Mutating a minibinder against a GyrI-like protein

The target is a GyrI-like domain-containing protein from Alphaproteobacteria, possibly a single domain of it. Its site spans helices, strands and loops, with polar residues among aromatic and aliphatic ones. The 92-residue binder meets it with one helix and nearby loops and strands.

Target sequence: MQIKDIPAMWVLAVRRRLRIPDIAPATAELSPLIERQIEEAGMEAAGPWLFISRGLPGDASTAFDWEICRPVVRPQDYRGAVALGRLPPVTVASREHEGALSTLFSEGYAPLIREVEASGRALSGESREVYHAWNGPEAATNRVEIQFCLRR

Starting binder: MKIRVTIDGKTEEVDLDQGFELDEPLDVDDLEDFALEFFKDEDGEPYYEVSFRAKGKTYEFVFPGPEDPNNPGYVHMIFPFLLLIFRRRRRR

The predicted pose of the binder on its target:
């Protein structure tokens, strides 16, 4: 587990209040939309795909706040349909996992959950996945970072 | 979305749009033999299979997979679902 201070960043993002089964179709709709907006506006991507969940519920049919973000270099003049926003700085407890999807939970999420619990640190209720490298579900070259945001 | 849930050999189809939760959440400390696998069926349709043991029970969840496996956001859904399964409900 690594405790990190994440700086503020500019993002193109879409926020949705959705349920767990809605995530897949929302991502399929929204990731190409964001990519096209970046291309059409002549923007420069400044970082990897970032997925944010706030207030994950105890039931699959209960809605929560979800956000799909692509970090960008701040444009001087932007008026596209996808919102340009600024994510504030945040402190996270994090683990980076390199490997195929098959081991991400057992070697990434589960150890991080145990380490955060053992640390006694308070979580804000916001979690993030950062897709530093994604080459399909079976690729050993994938790099996904799990971030649990800390209170403060 | 409809998923297939098998607990100790008993299989049922669950519509996640209608809700799903275990009678009690599981603890990651009780997690054993975890596997998450990506497959394609005979028609080429992708699916994901999650399996593990916890507290003497065997669990299996089968999810439909993405049309485009190169889109990383599709796999993102599975982890919120797993966090729901392994979430503690009691506080103090």
């Amino acid at each position: 587990m690594q405790i990190k201070d994440i700086p503020a960043m500019w993002v193109l993002a879409v926020r949705r209040r959705l349920r767990i089964p809605d995530i897949a179709p929302a991502t399929a709709e929204l990731s190409p939309l964001i990519e096209r907006q970046i291309e059409e506006a002549g923007m420069e991507a400044a970082g990897p795909w970032l997925f944010i969940s706030r207030g994950l519920p105890g039931d699959a049919s209960t809605a929560f706040d979800w956000e799909i973000c692509r970090p960008v270099v701040r444009p001087q003049d932007y008026r596209g349909a996808v919102a340009l926003g600024r994510l504030p700085p945040v402190t996270v407890a994090s683990r980076e996992h390199e490997g195929a999807l098959s081991t991400l939970f057992s070697e990434g999420y589960a150890p991080l959950i145990r380490e955060v619990e053992a640390s006694g640190r308070a979580l804000s209720g916001e979690s993030r996945e950062v897709y530093h490298a994604w080459n399909g579900p079976e690729a050993a070259t994938n790099r996904v970072e799990i971030q649990f945001c800390l209170r403060r | 979305m409809k998923i297939r849930v098998t607990i100790d050999g008993k299989t049922e189809e669950v519509d996640l749009d209608q809700g799903f939760e275990l009678d009690e959440p599981l603890d990651v400390d009780d997690l054993e033999d975890f596997a998450l696998e990506f497959f394609k069926d005979e028609d080429g349709e992708p699916y994901y299979e999650v399996s593990f043991r916890a507290k003497g029970k065997t669990y299996e969840f089968v999810f439909p997979g993405p049309e485009d496996p190169n889109n990383p956001g599709y796999v993102h859904m599975i982890f919120p679902f797993l966090l729901l399964i392994f979430r503690r409900r009691r506080r103090r």

All structures and binding changes here are a computer model's predictions, not laboratory observations. Each mutant is made from and compared with the template, the best binder so far.

1. Q: What happens with L to M at position 84, in the binder's helix?

A: The calculation favors this mutant, which becomes the template. Methionine touches the same target residues as leucine: I20, G58, D59 and A60. Its flexible, unbranched chain may fit there more comfortably, though these contacts alone do not explain the gain. Elsewhere, binder Y48 picks up target P137, while binder P80 loses target I20.

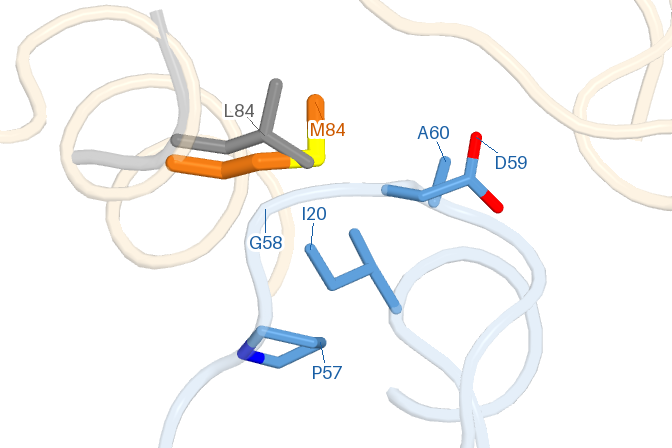
L to M at position 84 beside target I20 and P57 to A60, with the old side chain gray, the new one orange and target residues blue. Dashes in these pictures mark polar contacts in a single prediction; the text counts only contacts that most of the models share.

2. Q: What about F to M at position 34, in a loop, with L to I at position 36, in the third strand?

A: The pair is favored and carried forward. Binder M34 keeps phenylalanine's contact with target F105 but loses S106, which binder L31 now touches. Binder I36 stays against target L101 and adds both packing and a backbone hydrogen bond with S102. Isoleucine suits strands and may steady this edge, but neither mutation is tested alone.

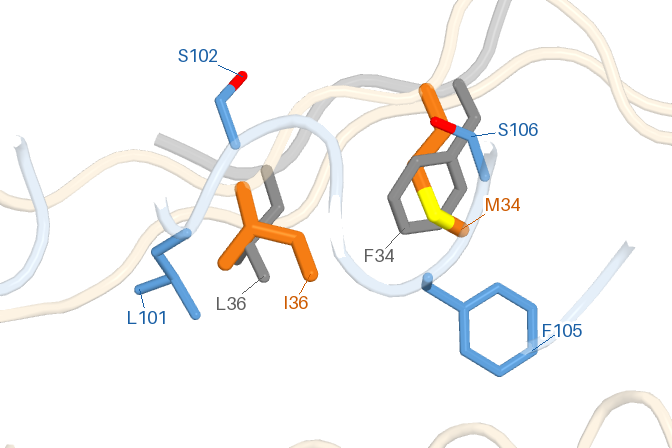
F to M at position 34 and L to I at position 36, with target L101, S102, F105 and S106.

3. Q: How do the loop mutations L to P at position 16, F to H at position 20 and N to D at position 70 fare?

A: They are strongly disfavored, and the template stays. Binder L16 rests on target P21 and A60; proline keeps P21 but trades A60 for R19. Binder F20 makes backbone hydrogen bonds with target D59 and A60, and histidine loses both. Position 70 only grazes the target in either form. A loosened hold on the target's D59 and A60 is a plausible cause, though the mutations cannot be separated.

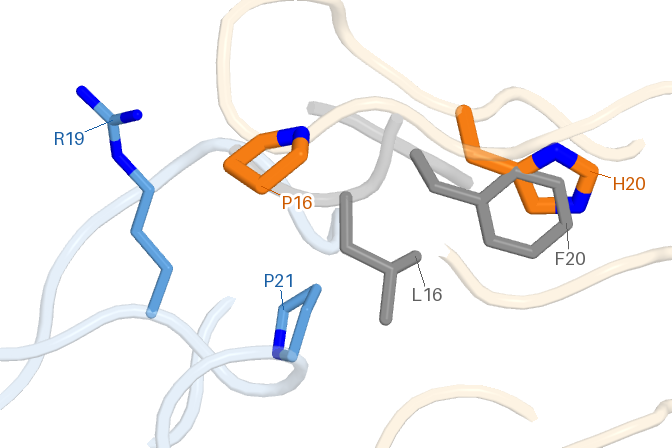
L to P at position 16 and F to H at position 20 near target R19 and P21, with the old binder laid onto the new pose.

4. Q: What follows from A to N at position 35, P to Q at position 80 and R to P at position 88?

A: The calculation favors the combination, making it the new template. In the helix, binder P80 touches target I23 and L56; glutamine keeps I23 and hydrogen bonds to S53 and E129. Replacing proline may also relieve helical strain. In the following loop, binder R88 lies against target I113 and E117, whereas proline meets the wholly nonpolar set I113, L123 and F148. Strand position 35 just brushes target S102 before and after. Positions 80 and 88 both offer explanations, but neither is isolated.

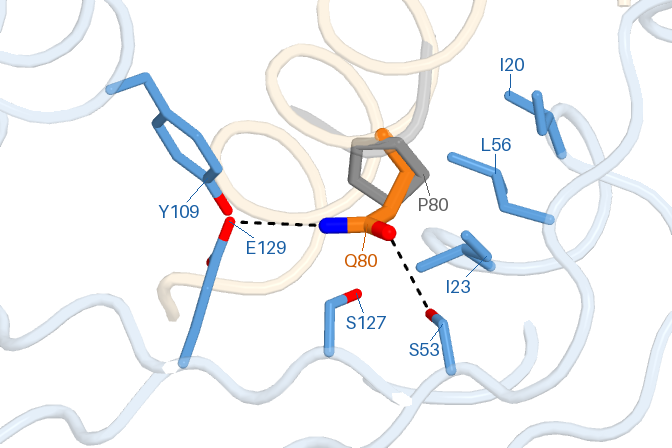
P to Q at position 80, among target residues including I23, S53, L56 and E129.

5. Q: What does N to K at position 70 do?

A: The calculation is indifferent, so the template is kept. In the loop before the helix, binder N70 now hydrogen bonds to the backbone of target G136. Lysine gives this up and merely skims target W134, suggesting that the bond is dispensable.

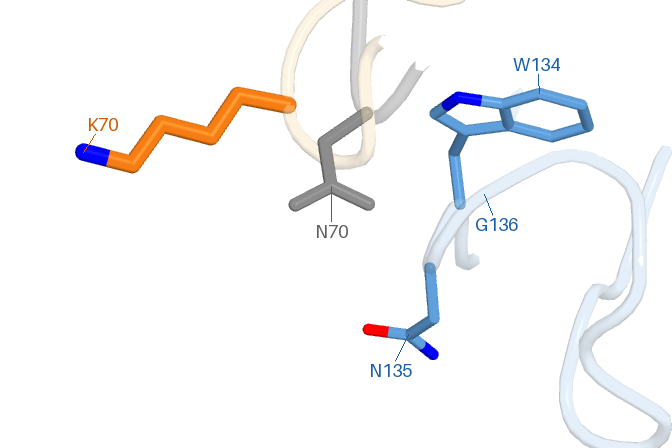
N to K at position 70, beside target W134, N135 and G136.

6. Q: How does F to Y at position 20 with Y to S at position 74 compare?

A: It is neither favored nor disfavored, and is set aside. Binder Y20 preserves the backbone bonds with target D59 and A60. In the helix, the small serine gives up most of binder Y74's contact with target A24, so that ring appears to contribute little.

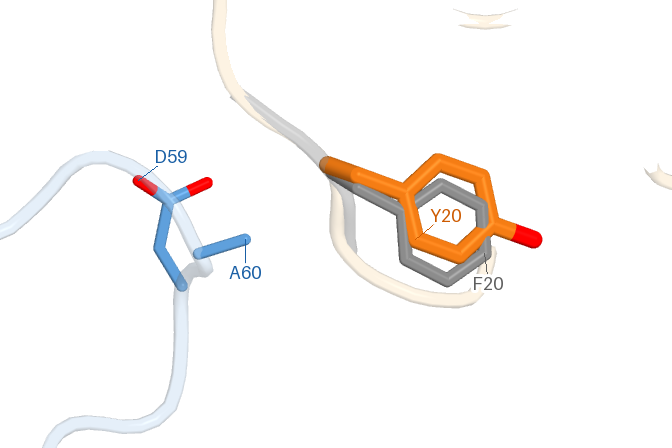
F to Y at position 20, with target D59 and A60.

7. Q: What comes of F to M at position 79, in the helix?

A: The prediction hardly moves, and phenylalanine stays. Binder F79 contacts target L101, L104, F105, Y109 and E129, and methionine reaches all but L101. A flexible hydrophobic chain seems able to stand in for the ring in this largely nonpolar pocket.

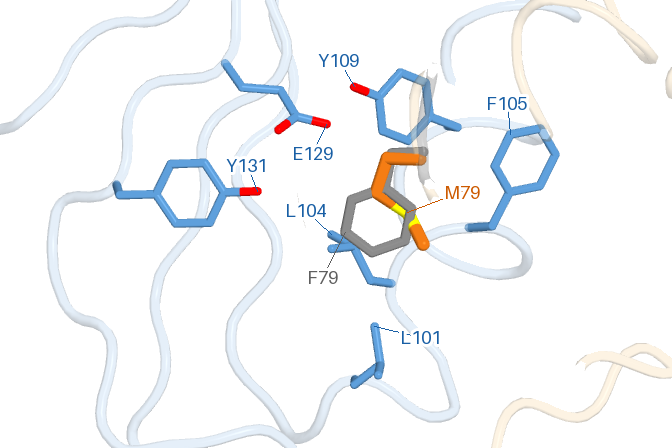
F to M at position 79, among target L101, L104, F105, Y109, E129 and Y131.

8. Q: And P to E at position 69, in a loop?

A: The calculation shows no preference, leaving the template as it is. Binder P69 rests on target P137 and makes a backbone hydrogen bond with W134. Glutamate instead lies along target N135 and G136, while binder E67 takes over the P137 contact, perhaps compensating.

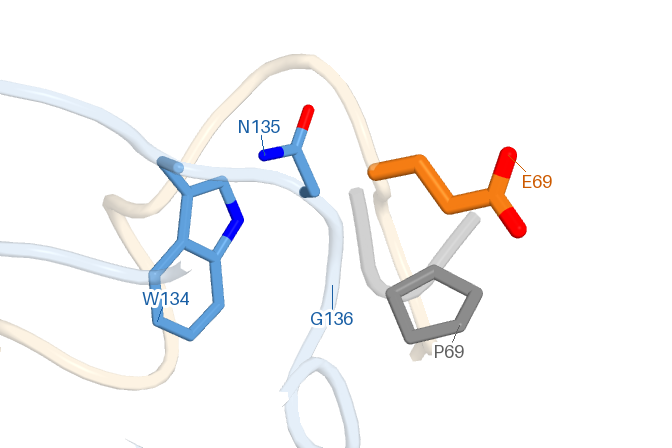
P to E at position 69 near target W134, N135 and G136, with the old binder laid onto the new pose.

9. Q: What is the effect of E to T at position 21, F to L at position 38 and Y to S at position 74?

A: The mutant comes out about level and is not kept. Threonine removes a negative loop charge near target D59, with no evident benefit in this combination. On the strand, leucine touches target P137 as phenylalanine does, and serine again withdraws from target A24.

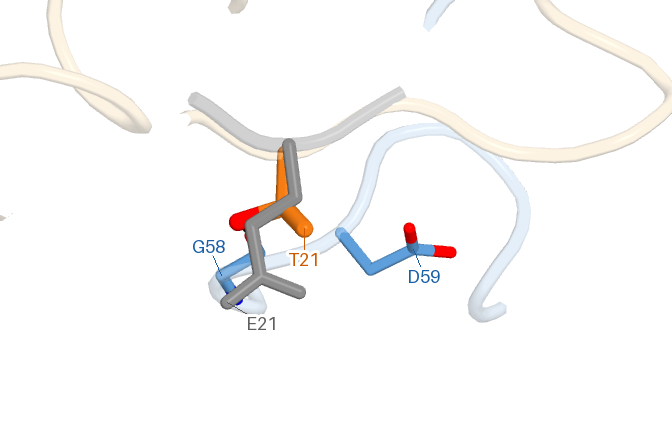
E to T at position 21, beside target G58 and D59.

10. Q: What does F to Y at position 20 do alone?

A: Neither ring is favored over the other, so the template keeps phenylalanine. The bonds with target D59 and A60 persist. They run through the backbone, which may be why an added hydroxyl makes little difference.

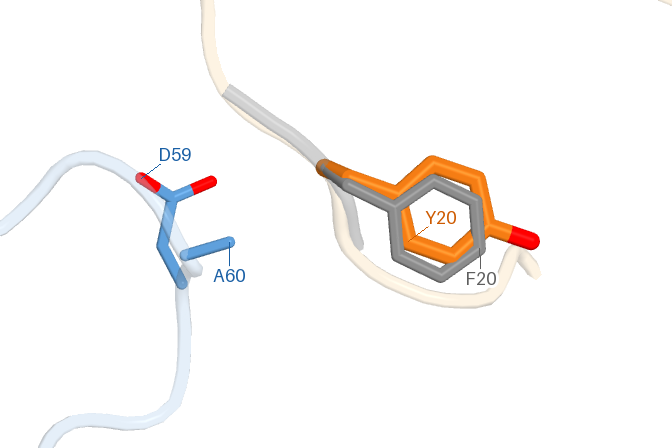
F to Y at position 20, next to target D59 and A60.

11. Q: How do I to L at position 36, Y to E at position 74 and Q to N at position 80 fare together?

A: The calculation rates them about even with the template, which stays. Binder L36 keeps target L101 and restores the backbone bond with S102, lost in mutant 4. Glutamate, like tyrosine, touches target A24. The shorter binder N80 keeps target I23 and the S53 bond and adds L56, but no longer bonds to E129. That bond may be optional, or its loss may be offset.

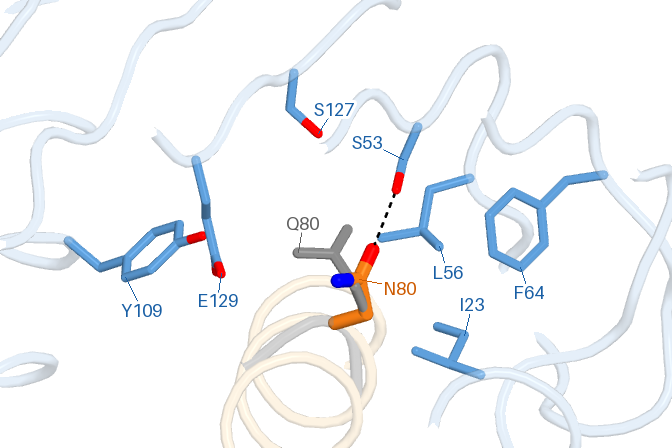
Q to N at position 80, among target residues including I23, S53, L56 and E129.

12. Q: What about D to N at position 29 with P to E at position 69?

A: The computed outcome is essentially unchanged, and neither mutation is retained. Binder D29, in a loop, forms a salt bridge with target R114 that neutral asparagine cannot. Binder E69 shifts to target N135 and G136 as before. Since that mutation is neutral alone, the salt bridge seems to count for little.

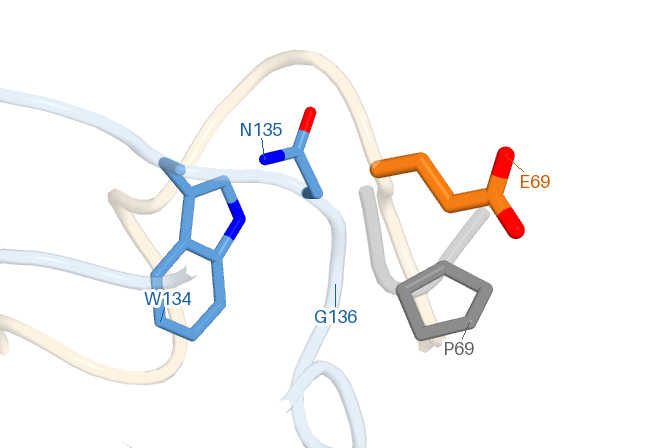
P to E at position 69 beside target W134, N135 and G136, with the old binder laid onto the new pose.

13. Q: What happens with F to I at position 86, just past the helix?

A: The calculation favors neither version, and the template stands. Both side chains lean on target F105, suggesting that nonpolar contact is enough here without an aromatic ring.

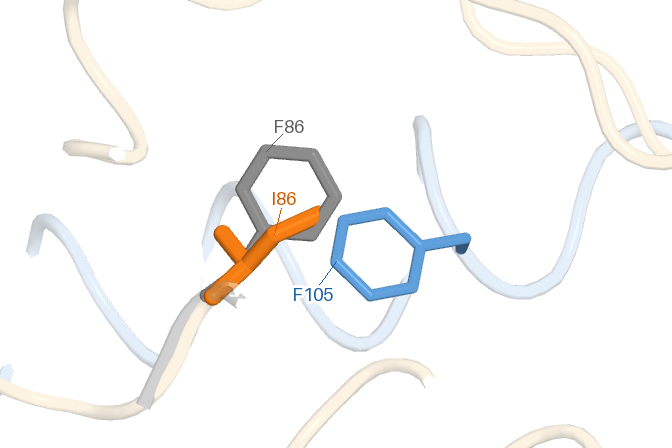
F to I at position 86, against target F105.

14. Q: What follows from R to V at position 90 and R to H at position 92, in the tail?

A: This is a near tie, so the arginines remain. Binder R90 sits near the like charge of target R151, and binder R92 grazes target E117. Neither replacement makes a lasting contact, so a possible repulsion disappears without any new packing at these positions.

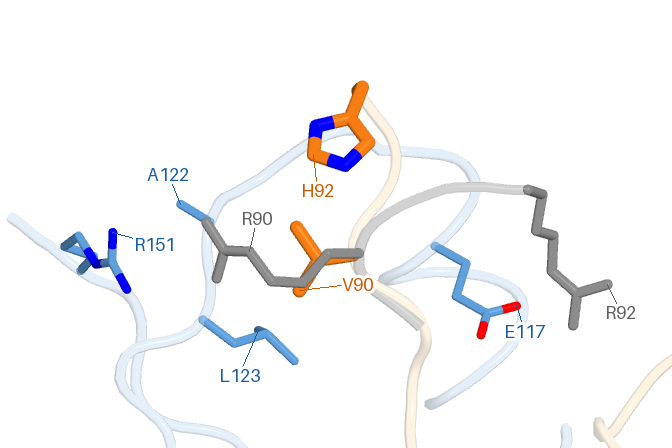
R to V at position 90 and R to H at position 92, with target E117, A122, L123 and R151.

15. Q: How do M to R at position 34, F to I at position 79 and L to F at position 82 compare?

A: The calculation disfavors this mutant, and it is dropped. Arginine abandons methionine's contact with target F105 for S106 and A110, coming near the positive R114. Binder I79 keeps target L104, Y109 and E129 but loses L101 and F105. Helix position 82 touches F105 either way. Thinner coverage of target F105 and charge repulsion are plausible causes, though no single mutation can be blamed.

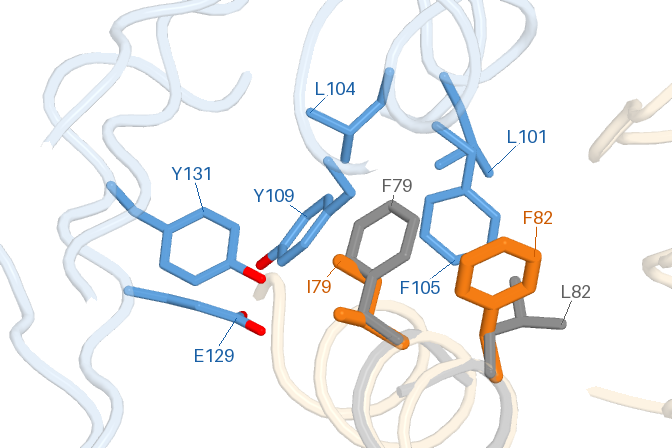
F to I at position 79 and L to F at position 82, with target residues including L101, L104, F105 and Y109.

The best design overall is mutant 4, which the calculation strongly favors over the start, with a confidently predicted interface. It carries the new residues M34, N35, I36, Q80, M84 and P88.

Final binder: MKIRVTIDGKTEEVDLDQGFELDEPLDVDDLEDMNIEFFKDEDGEPYYEVSFRAKGKTYEFVFPGPEDPNNPGYVHMIFQFLLMIFRPRRRR

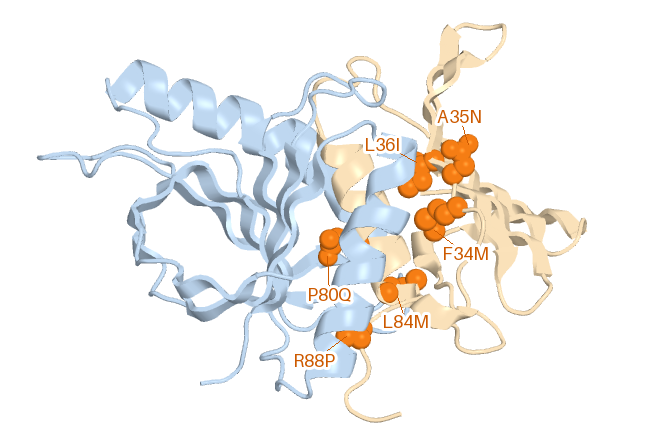
The final complex, with the target pale blue, the binder pale orange and side chains that differ from the start as orange spheres.

What the predictions favor against this target is a largely hydrophobic helix with a few well-placed polar groups. Binder position 79 takes phenylalanine or methionine against target L104, F105 and Y109, and position 84 prefers methionine to leucine. An amide at binder position 80 reaches target S53, and proline at 88 meets target I113, L123 and F148, although these are favored only as part of a group. Binder P72, V75, H76, M77 and L83 also line the interface, with H76 hydrogen bonding to target W66 and E129, but none is varied.

Around the helix, the predictions favor nonpolar side chains at binder positions 34 and 36, covering target F105 and L101, and accept phenylalanine or tyrosine at 20 with its backbone bonds intact. Charge changes at binder positions 21, 29, 69 and the tail bring no predicted gain. The combinations to avoid are those that release the target's D59 and A60, or that draw side chains off its F105 while placing a positive charge near its R114.